Client: The target is Enhancer of rudimentary homolog from Chironomidae, the non-biting midges, and the chain may be one domain of it. The binder is an 89-residue minibinder.
Target sequence: MVHLILLIQFSSNPKSKHYYDFESIPDAVKHICTLYEEKLKKINQKVPYITYDIMNLYQYVDELQDCSMLVDRGDGRNYIAYPKLWVKQKIFHILRHEVPE
Starting binder: MSEAVAKAFSGVDALDREFRALLKEMPPEDRRLVEAMLESDDDDWDEDSEAYQLFMRAFQEALRRVARRRKDGGNSFLMIRLVKEDEDR

Folding the sequences together gives this model.
Amino acid sequence: MVHLILLIQFSSNPKSKHYYDFESIPDAVKHICTLYEEKLKKINQKVPYITYDIMNLYQYVDELQDCSMLVDRGDGRNYIAYPKLWVKQKIFHILRHEVPE
Amino acid sequence: MSEAVAKAFSGVDALDREFRALLKEMPPEDRRLVEAMLESDDDDWDEDSEAYQLFMRAFQEALRRVARRRKDGGNSFLMIRLVKEDEDR
Repeated sequence: MVHLILLIQFSSNPKSKHYYDFESIPDAVKHICTLYEEKLKKINQKVPYITYDIMNLYQYVDELQDCSMLVDRGDGRNYIAYPKLWVKQKIFHILRHEVPE
Repeated sequence: MSEAVAKAFSGVDALDREFRALLKEMPPEDRRLVEAMLESDDDDWDEDSEAYQLFMRAFQEALRRVARRRKDGGNSFLMIRLVKEDEDR
């Protein structure tokens, strides 16, 4: 079992930091997608559904002050912090496997 | 089958296409290392390995190529990820 913490800081204000707990990397990736999709729904009320390109999601991640995954390597004390580029790579790896071809 | 899923084309296709092209540009030895890692369990990936370094280099270049194409061609669109039609098999 992997325990990880998704750290998102939405703006330069330190009080905008949020932490989210997950038991897997795919669940953390889904949460990032959900955050972006909720933002899209608020902006694009004219359409019955929304599609987005992974590059749009990446731009959203880049606009965040911080987006890191803190991964527990076994004892609840030794978290390894992974930065935005690693997070983007996990998003790519997961989303490319959702294509049935 | 009508269950062919819209999310199957989730807007990752351009990035994956560029990434696959970059794999083909690698020396065959390097490509085999990366492909073997990609086929293994994600838990087994060694982020200090040569395979991982080659993979990340190709991934970053694929990102750059897609970004240049979008700036030049204006092919952006939004794709639905929150509608789970793929749950229909």
How does this design sit before any edit?

Consultant: It lies across the target's helices and along one strand edge. In the binder's first helix, Val12, Leu15 and Phe19 pack around the target's Ile54 and Phe92, while Asp16 forms a salt bridge with the target's Arg96. In its third helix, Phe55, Met56 and Phe59 cover the target's Leu85 and Gln89, Leu63 and Val66 reach Met55, and Arg70 pairs with Asp53. Between these helices, Asp42 pairs with the target's Lys90 and Glu47 with Arg73. Near the binder's end, Met79 shares backbone hydrogen bonds with the target's Thr51. Every structure and effect discussed here is a model's prediction: likely, but not confirmed by experiment.

Client: The first trial puts aspartate in place of Phe19, tryptophan in place of Met79 and tyrosine in place of Arg81. What happens?

Consultant: This trio is predicted to bind much more weakly, so the reference stays the starting design. Phe19 packs on the target's Phe92, and Met79 holds the backbone bonds to Thr51; Arg81 has no steady contact. The model cannot place the variant reliably, so no new contacts can be read. Aspartate offers charge where an aromatic ring meets another, a plausible cost, but the three edits are not separated.

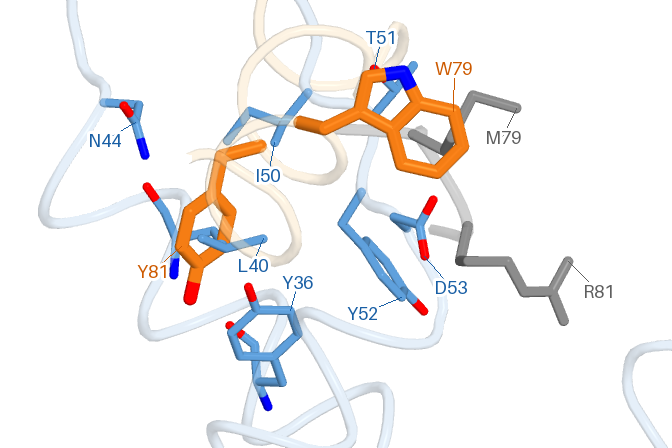
Tryptophan in place of Met79 and tyrosine in place of Arg81, laid onto the earlier pose, with the old side chains gray, the new ones orange and target residues including Leu40, Ile50 and Thr51 blue. In every panel, a dashed line is a polar contact in that particular model; the text counts only contacts that most of the models share.

Client: Next come valine in place of Ser10, alanine in place of Glu47 and valine in place of Leu82.

Consultant: Predicted affinity decreases sharply, and none of the three is kept. Glu47 gives up its salt bridge with the target's Arg73 and its hydrogen bonds to Tyr82 and Trp86; alanine only grazes Tyr82. Ser10 and Leu82 have little contact to lose. The binder also shifts, and Asp42 loses its salt bridge with the target's Lys90. Alanine's lack of charge and polarity may explain part of the drop, though the edits come together.

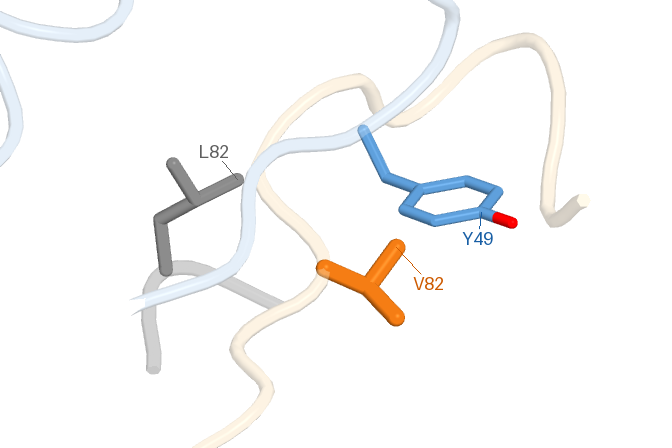
Valine in place of Leu82, with the old binder laid onto the new pose and the target's Tyr49 drawn.

Client: What about a single edit, tyrosine in place of Leu78, in the loop near the binder's end?

Consultant: It outperforms the reference in silico and becomes the new reference. The local contacts don't explain why: Leu78 packs on the target's Thr51 and Tyr52, whereas Tyr78 only brushes Thr51 and Asn56. Elsewhere, Phe9 gains a backbone hydrogen bond with the target's Ile50, and Asp42 packs on Lys90. Those gains may matter more than the new ring.

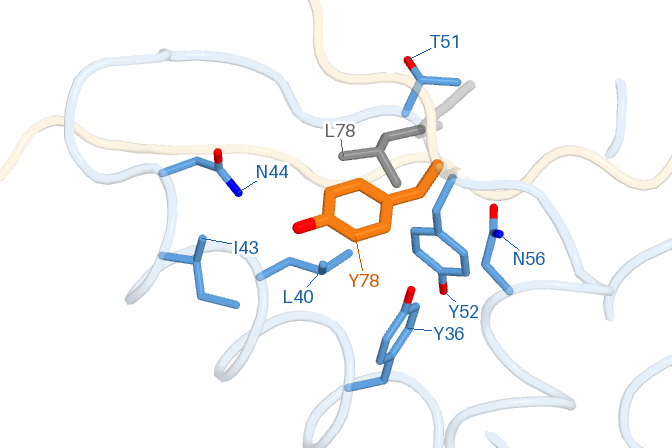
Tyrosine in place of Leu78, with target residues including Leu40, Thr51, Tyr52 and Asn56.

Client: Does that position need the ring? This trial tries asparagine in place of Tyr78.

Consultant: Predicted affinity is essentially unchanged, so Tyr78 stays in the reference. Asparagine lightly touches the target's Asn56 and loses the touch on Thr51. Val5 gains packing on the target's Lys41 and Ile50, while Lys7 loses its backbone bond with Ile50. An aromatic side chain therefore seems dispensable here.

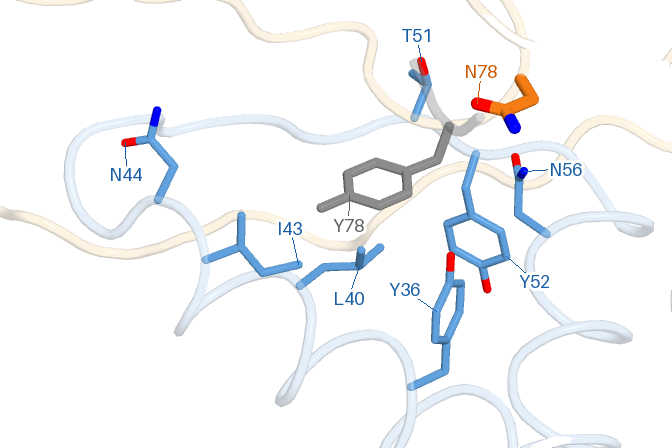
Asparagine in place of Tyr78, with target residues including Leu40, Thr51, Tyr52 and Asn56.

Client: Now leucine in place of Gly11, glutamate in place of Asp13 and phenylalanine in place of Val83.

Consultant: The combination is predicted to impair binding severely, and the reference stands. Before the edits, Gly11 shares backbone hydrogen bonds with the target's Tyr52 and Ile54, Asp13 touches Val99 lightly, and Val83 packs on Tyr49. Afterwards the model settles on no reliable placement. Leucine and phenylalanine are both bulkier than what they replace, so crowding is possible, but no single edit can be blamed.

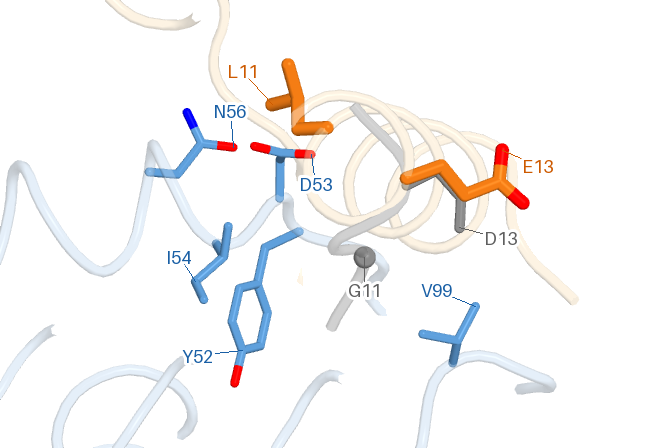
Leucine in place of Gly11 and glutamate in place of Asp13, laid onto the earlier pose, with target residues including Tyr52, Ile54 and Val99.

Client: How do arginine in place of Lys7, alanine in place of Phe55 and phenylalanine in place of Ile80 fare?

Consultant: They underperform the reference in silico, and it carries on without them. Lys7, on the binder's first strand, loses its backbone hydrogen bonds with the target's Pro48 and Ile50. Alanine at 55 no longer packs on Gln89, probably because it is too small. Phe80 trades the target's Asn44 and Val47 for Leu40 and Thr51. The whole binder shifts, so the loss has no single owner.

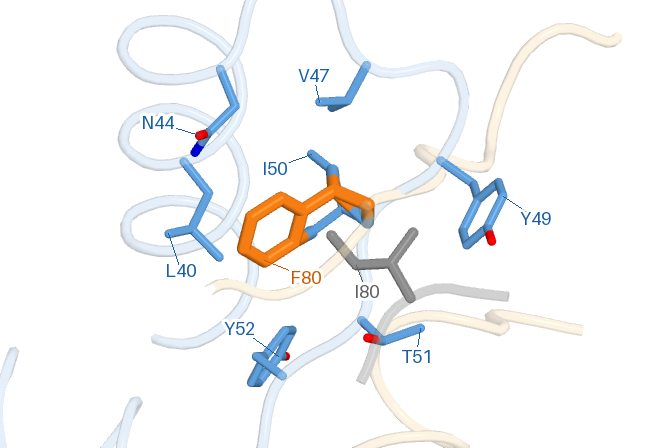
Phenylalanine in place of Ile80, with the old binder laid onto the new pose and target residues including Leu40, Asn44, Val47 and Thr51.

Client: Glu87 sits in the tail. What does proline in place of Glu87 do?

Consultant: It is predicted to bind worse, and Glu87 remains. Neither side chain has a steady contact with the target, so the site itself explains nothing. The visible losses are in the first strand and nearby loop: Lys7's backbone bond with the target's Ile50, and the packing of Ala8 on Glu37 and Phe9 on Tyr49.

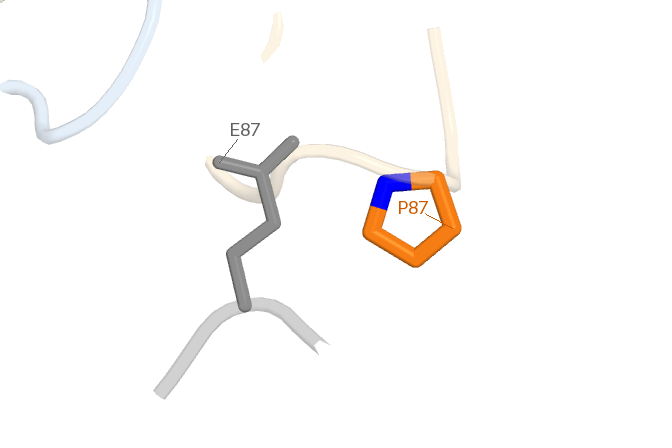
Proline in place of Glu87, with the old binder laid onto the new pose and no target residue close enough to draw.

Client: And glutamate in place of Leu38, on the second helix?

Consultant: Predicted affinity decreases, so Leu38 is kept. Leu38 lightly touches the target's His93 and Arg96; glutamate makes no steady contact, even with a positive arginine nearby. The binder shifts, trading some backbone bonds along the target's strand for others and losing Phe9's packing on Tyr49. The contacts don't settle the cause.

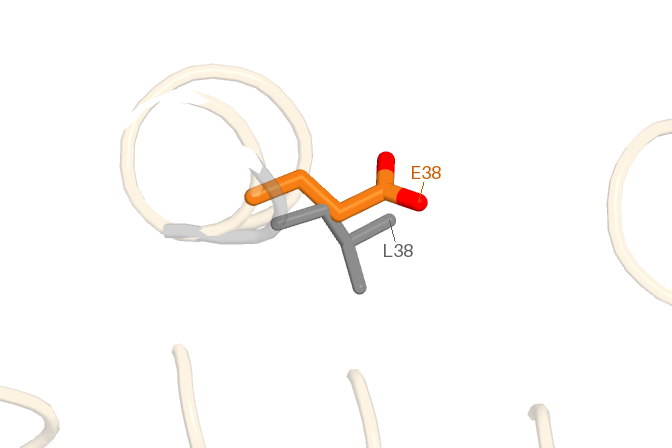
Glutamate in place of Leu38, with the old binder laid onto the new pose and no target residue close enough to draw.

Client: The next trial works on the first strand: glutamate in place of Ala6, arginine in place of Lys7 and alanine in place of Phe9.

Consultant: Together they are predicted to bind more weakly, and the reference is unchanged. All three positions lose their steady contacts: Ala6 with the target's Lys41, Lys7 with Pro48, Tyr49 and Ile50, and Phe9 with Tyr49, Ile50 and Tyr52. Alanine is much smaller than phenylalanine, which may loosen this edge, but the shares cannot be divided.

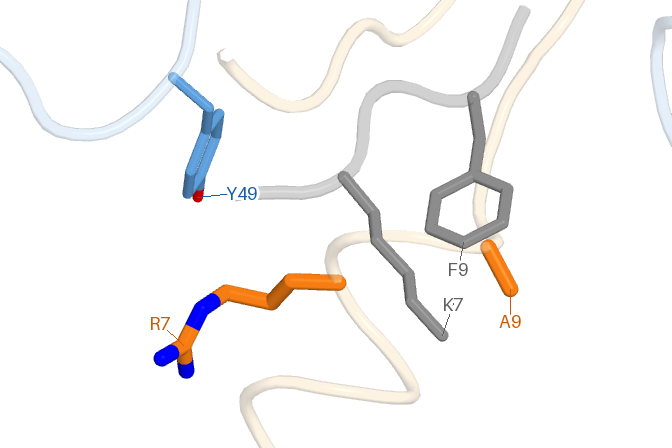
Arginine in place of Lys7 and alanine in place of Phe9, with the old binder laid onto the new pose and the target's Tyr49 drawn.

Client: Suppose position 9 stays aromatic: tyrosine in place of Phe9, with phenylalanine in place of Tyr52 and alanine in place of Leu63.

Consultant: This set is predicted to bind far worse, and all three edits are dropped. In the reference, Phe9 packs on the target's Tyr49, the binder's Tyr52 hydrogen-bonds to Gln89, and Leu63 packs on Met55 and Tyr58. No dependable pose emerges for the variant. Phenylalanine cannot make the tyrosine side chain's hydrogen bond, and alanine is smaller than leucine; either could hurt, but the trial doesn't say which.

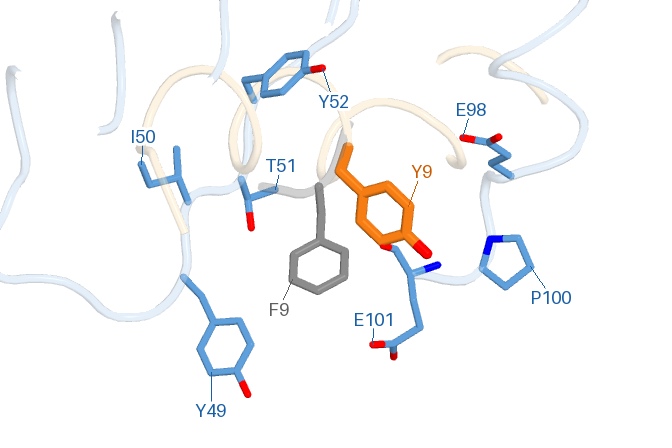
Tyrosine in place of Phe9, laid onto the earlier pose, with target residues including Tyr49, Ile50, Tyr52 and Glu98.

Client: Now isoleucine in place of Ala8, asparagine in place of Tyr78 and histidine in place of Val83.

Consultant: Binding is predicted to improve, and all three edits enter the reference. Position 8 moves from the target's Glu37 and Tyr52 to packing on Thr51 and Asp53, with a backbone hydrogen bond to Tyr52. His83 keeps the packing on Tyr49 and adds a hydrogen bond to Thr51, which valine's side chain cannot make. Asn78 still touches only lightly. As asparagine alone changes little in the earlier trial, the gain more likely comes from positions 8 and 83, though they aren't separated.

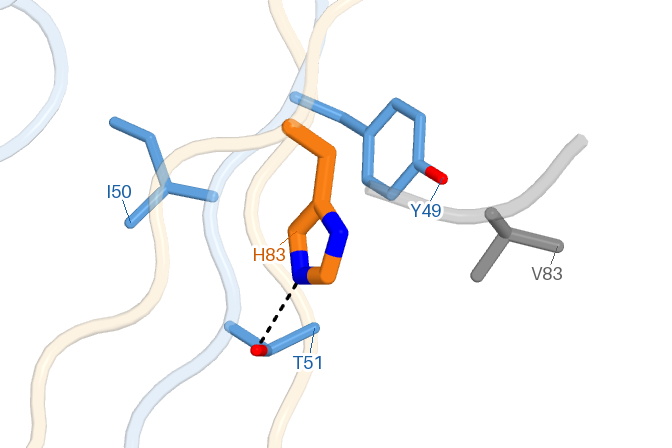
Histidine in place of Val83, with the old binder laid onto the new pose and the target's Tyr49, Ile50 and Thr51 drawn.

Client: What follows from valine in place of Ala4, methionine in place of Asp16 and glutamine in place of Arg81?

Consultant: Predicted affinity holds level, so the reference keeps its residues. Val4 adds contacts with the target's Pro48 and Tyr49. Met16 gives up the salt bridge with Arg96 but packs on Phe92 and Arg96, and Gln81 preserves the backbone bond with Thr51. Greasy packing at position 16 may offset the lost charge pair.

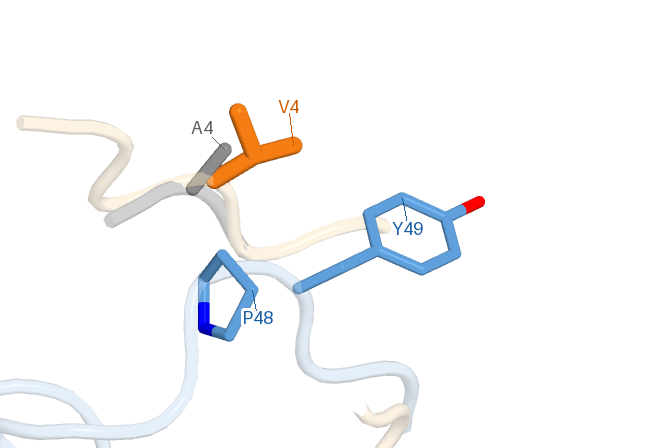
Valine in place of Ala4, with the target's Pro48 and Tyr49.

Client: Here arginine in place of Lys7 is tried alone. Does it matter?

Consultant: Barely: the prediction is on a par with the reference, which retains Lys7. Arginine keeps the salt bridge with the target's Glu37 and the packing on Tyr52 and Leu95, gains a hydrogen bond to Tyr52 and loses contact with Cys33. Both side chains are positive, which probably explains why they are interchangeable.

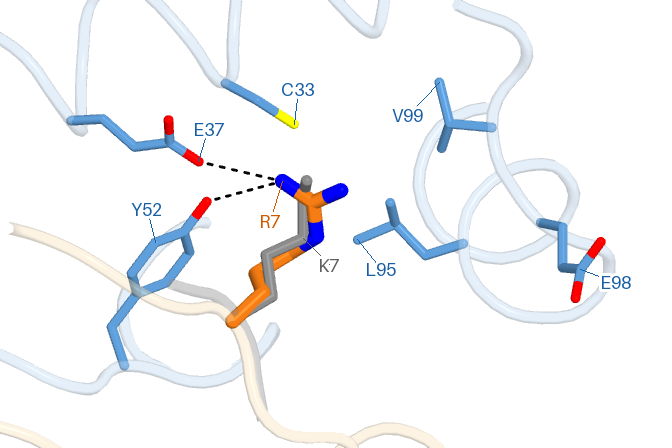
Arginine in place of Lys7, with target residues including Cys33, Glu37, Tyr52 and Leu95.

Client: Tyrosine in place of Phe9 returns, now with alanine in place of Asp44 and proline in place of Ile80.

Consultant: The trio is predicted to bind better, and all of it is carried forward. Tyr9 packs on the target's Leu95, Glu98 and Val99 and adds a hydrogen bond to Glu98, which phenylalanine cannot make with its side chain. Pro80 packs on Leu40 and Asn56, where Ile80 has Ile50 and Asn56. Position 44 has no steady contact either way. The tyrosine's extra polar contact is a plausible contributor, not a proven one.

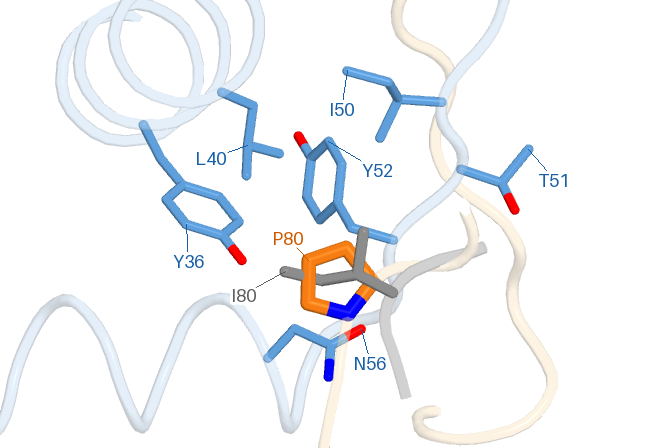
Proline in place of Ile80, with target residues including Leu40, Ile50, Thr51 and Asn56.

Client: What does arginine in place of Ile8 do?

Consultant: It is predicted to impair binding, and Ile8 stays. Isoleucine's packing on the target's Thr51 and Asp53 and its backbone bond with Tyr52 give way to light touches on Glu37 and Tyr52. Ala4 also loses its backbone bond with Ile50. Acidic neighbors evidently don't make up for the lost packing.

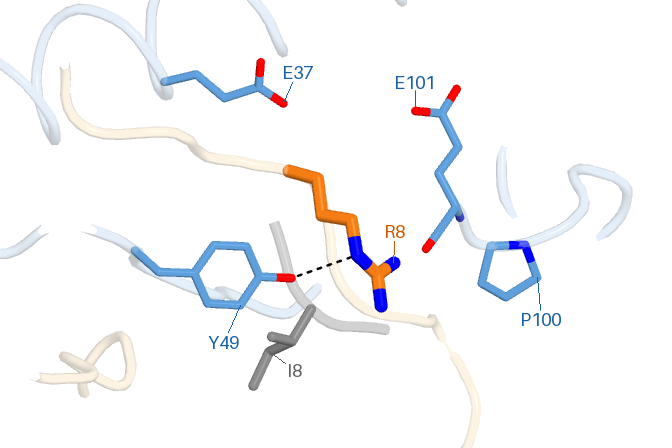
Arginine in place of Ile8, with the old binder laid onto the new pose and target residues including Glu37 and Tyr49.

Client: And proline in place of Glu3, arginine in place of Ala6 and arginine in place of Lys7?

Consultant: This set is predicted to bind about as well as the reference, which stays as it is. Pro3 gains packing on the target's Lys41, Gln45 and Ile50. Arg6 keeps the contacts of Ala6 with Tyr49, Ile50 and Tyr52. Arg7 bridges to both Glu37 and Glu98, where Lys7 reaches only Glu98. Why the added contacts bring no predicted gain is unclear.

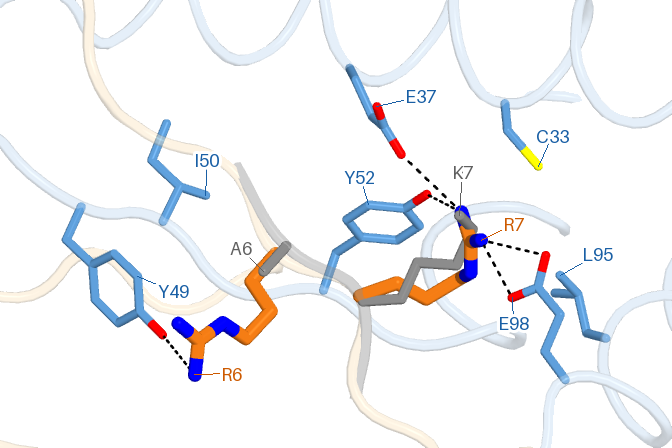
Arginine in place of Ala6 and arginine in place of Lys7, with target residues including Glu37, Tyr49, Tyr52 and Glu98.

Client: Which design finishes as the best?

Consultant: The reference from the trial with Tyr9, Ala44 and Pro80, which also carries Ile8, Asn78 and His83. It is predicted to bind far better than the starting design.
Final binder: MSEAVAKIYSGVDALDREFRALLKEMPPEDRRLVEAMLESDDDAWDEDSEAYQLFMRAFQEALRRVARRRKDGGNSFNMPRLHKEDEDR

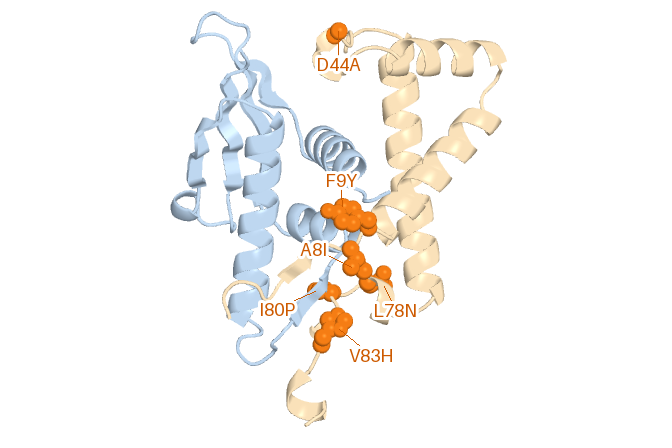
The whole final complex, with the target pale blue, the binder pale orange and the side chains that differ from the start shown as orange spheres.

Client: So what does this target want from a binder?

Consultant: The predictions favor a first strand, residues 4 to 8, that shares backbone hydrogen bonds with the target's Ile50 and Tyr52. Within it, position 7 wants a positive side chain near Glu37 and Glu98, lysine or arginine alike, and position 8 a greasy one such as isoleucine, not arginine. Position 9 seems to suit tyrosine beside Glu98, although that edit also appears in a failing set.

On the helices, keep Val12, Leu15, Phe55, Met56, Phe59 and Leu63 greasy against the target's Ile54, Tyr58, Leu85 and Phe92. Position 16 tolerates aspartate or methionine, and Arg70 pairs with Asp53. Acidic residues at 42 and 47 match the polar and positive patch around Lys90, Tyr82 and Trp86; removing Glu47 accompanies a large predicted loss.

Near the end, histidine at 83 and proline at 80 appear in improved sets, and phenylalanine at either in worse ones. Position 78 accepts tyrosine or asparagine. Avoid glutamate at 38 and proline at 87, even though neither site has strong contacts. Edits tested together leave their individual shares open.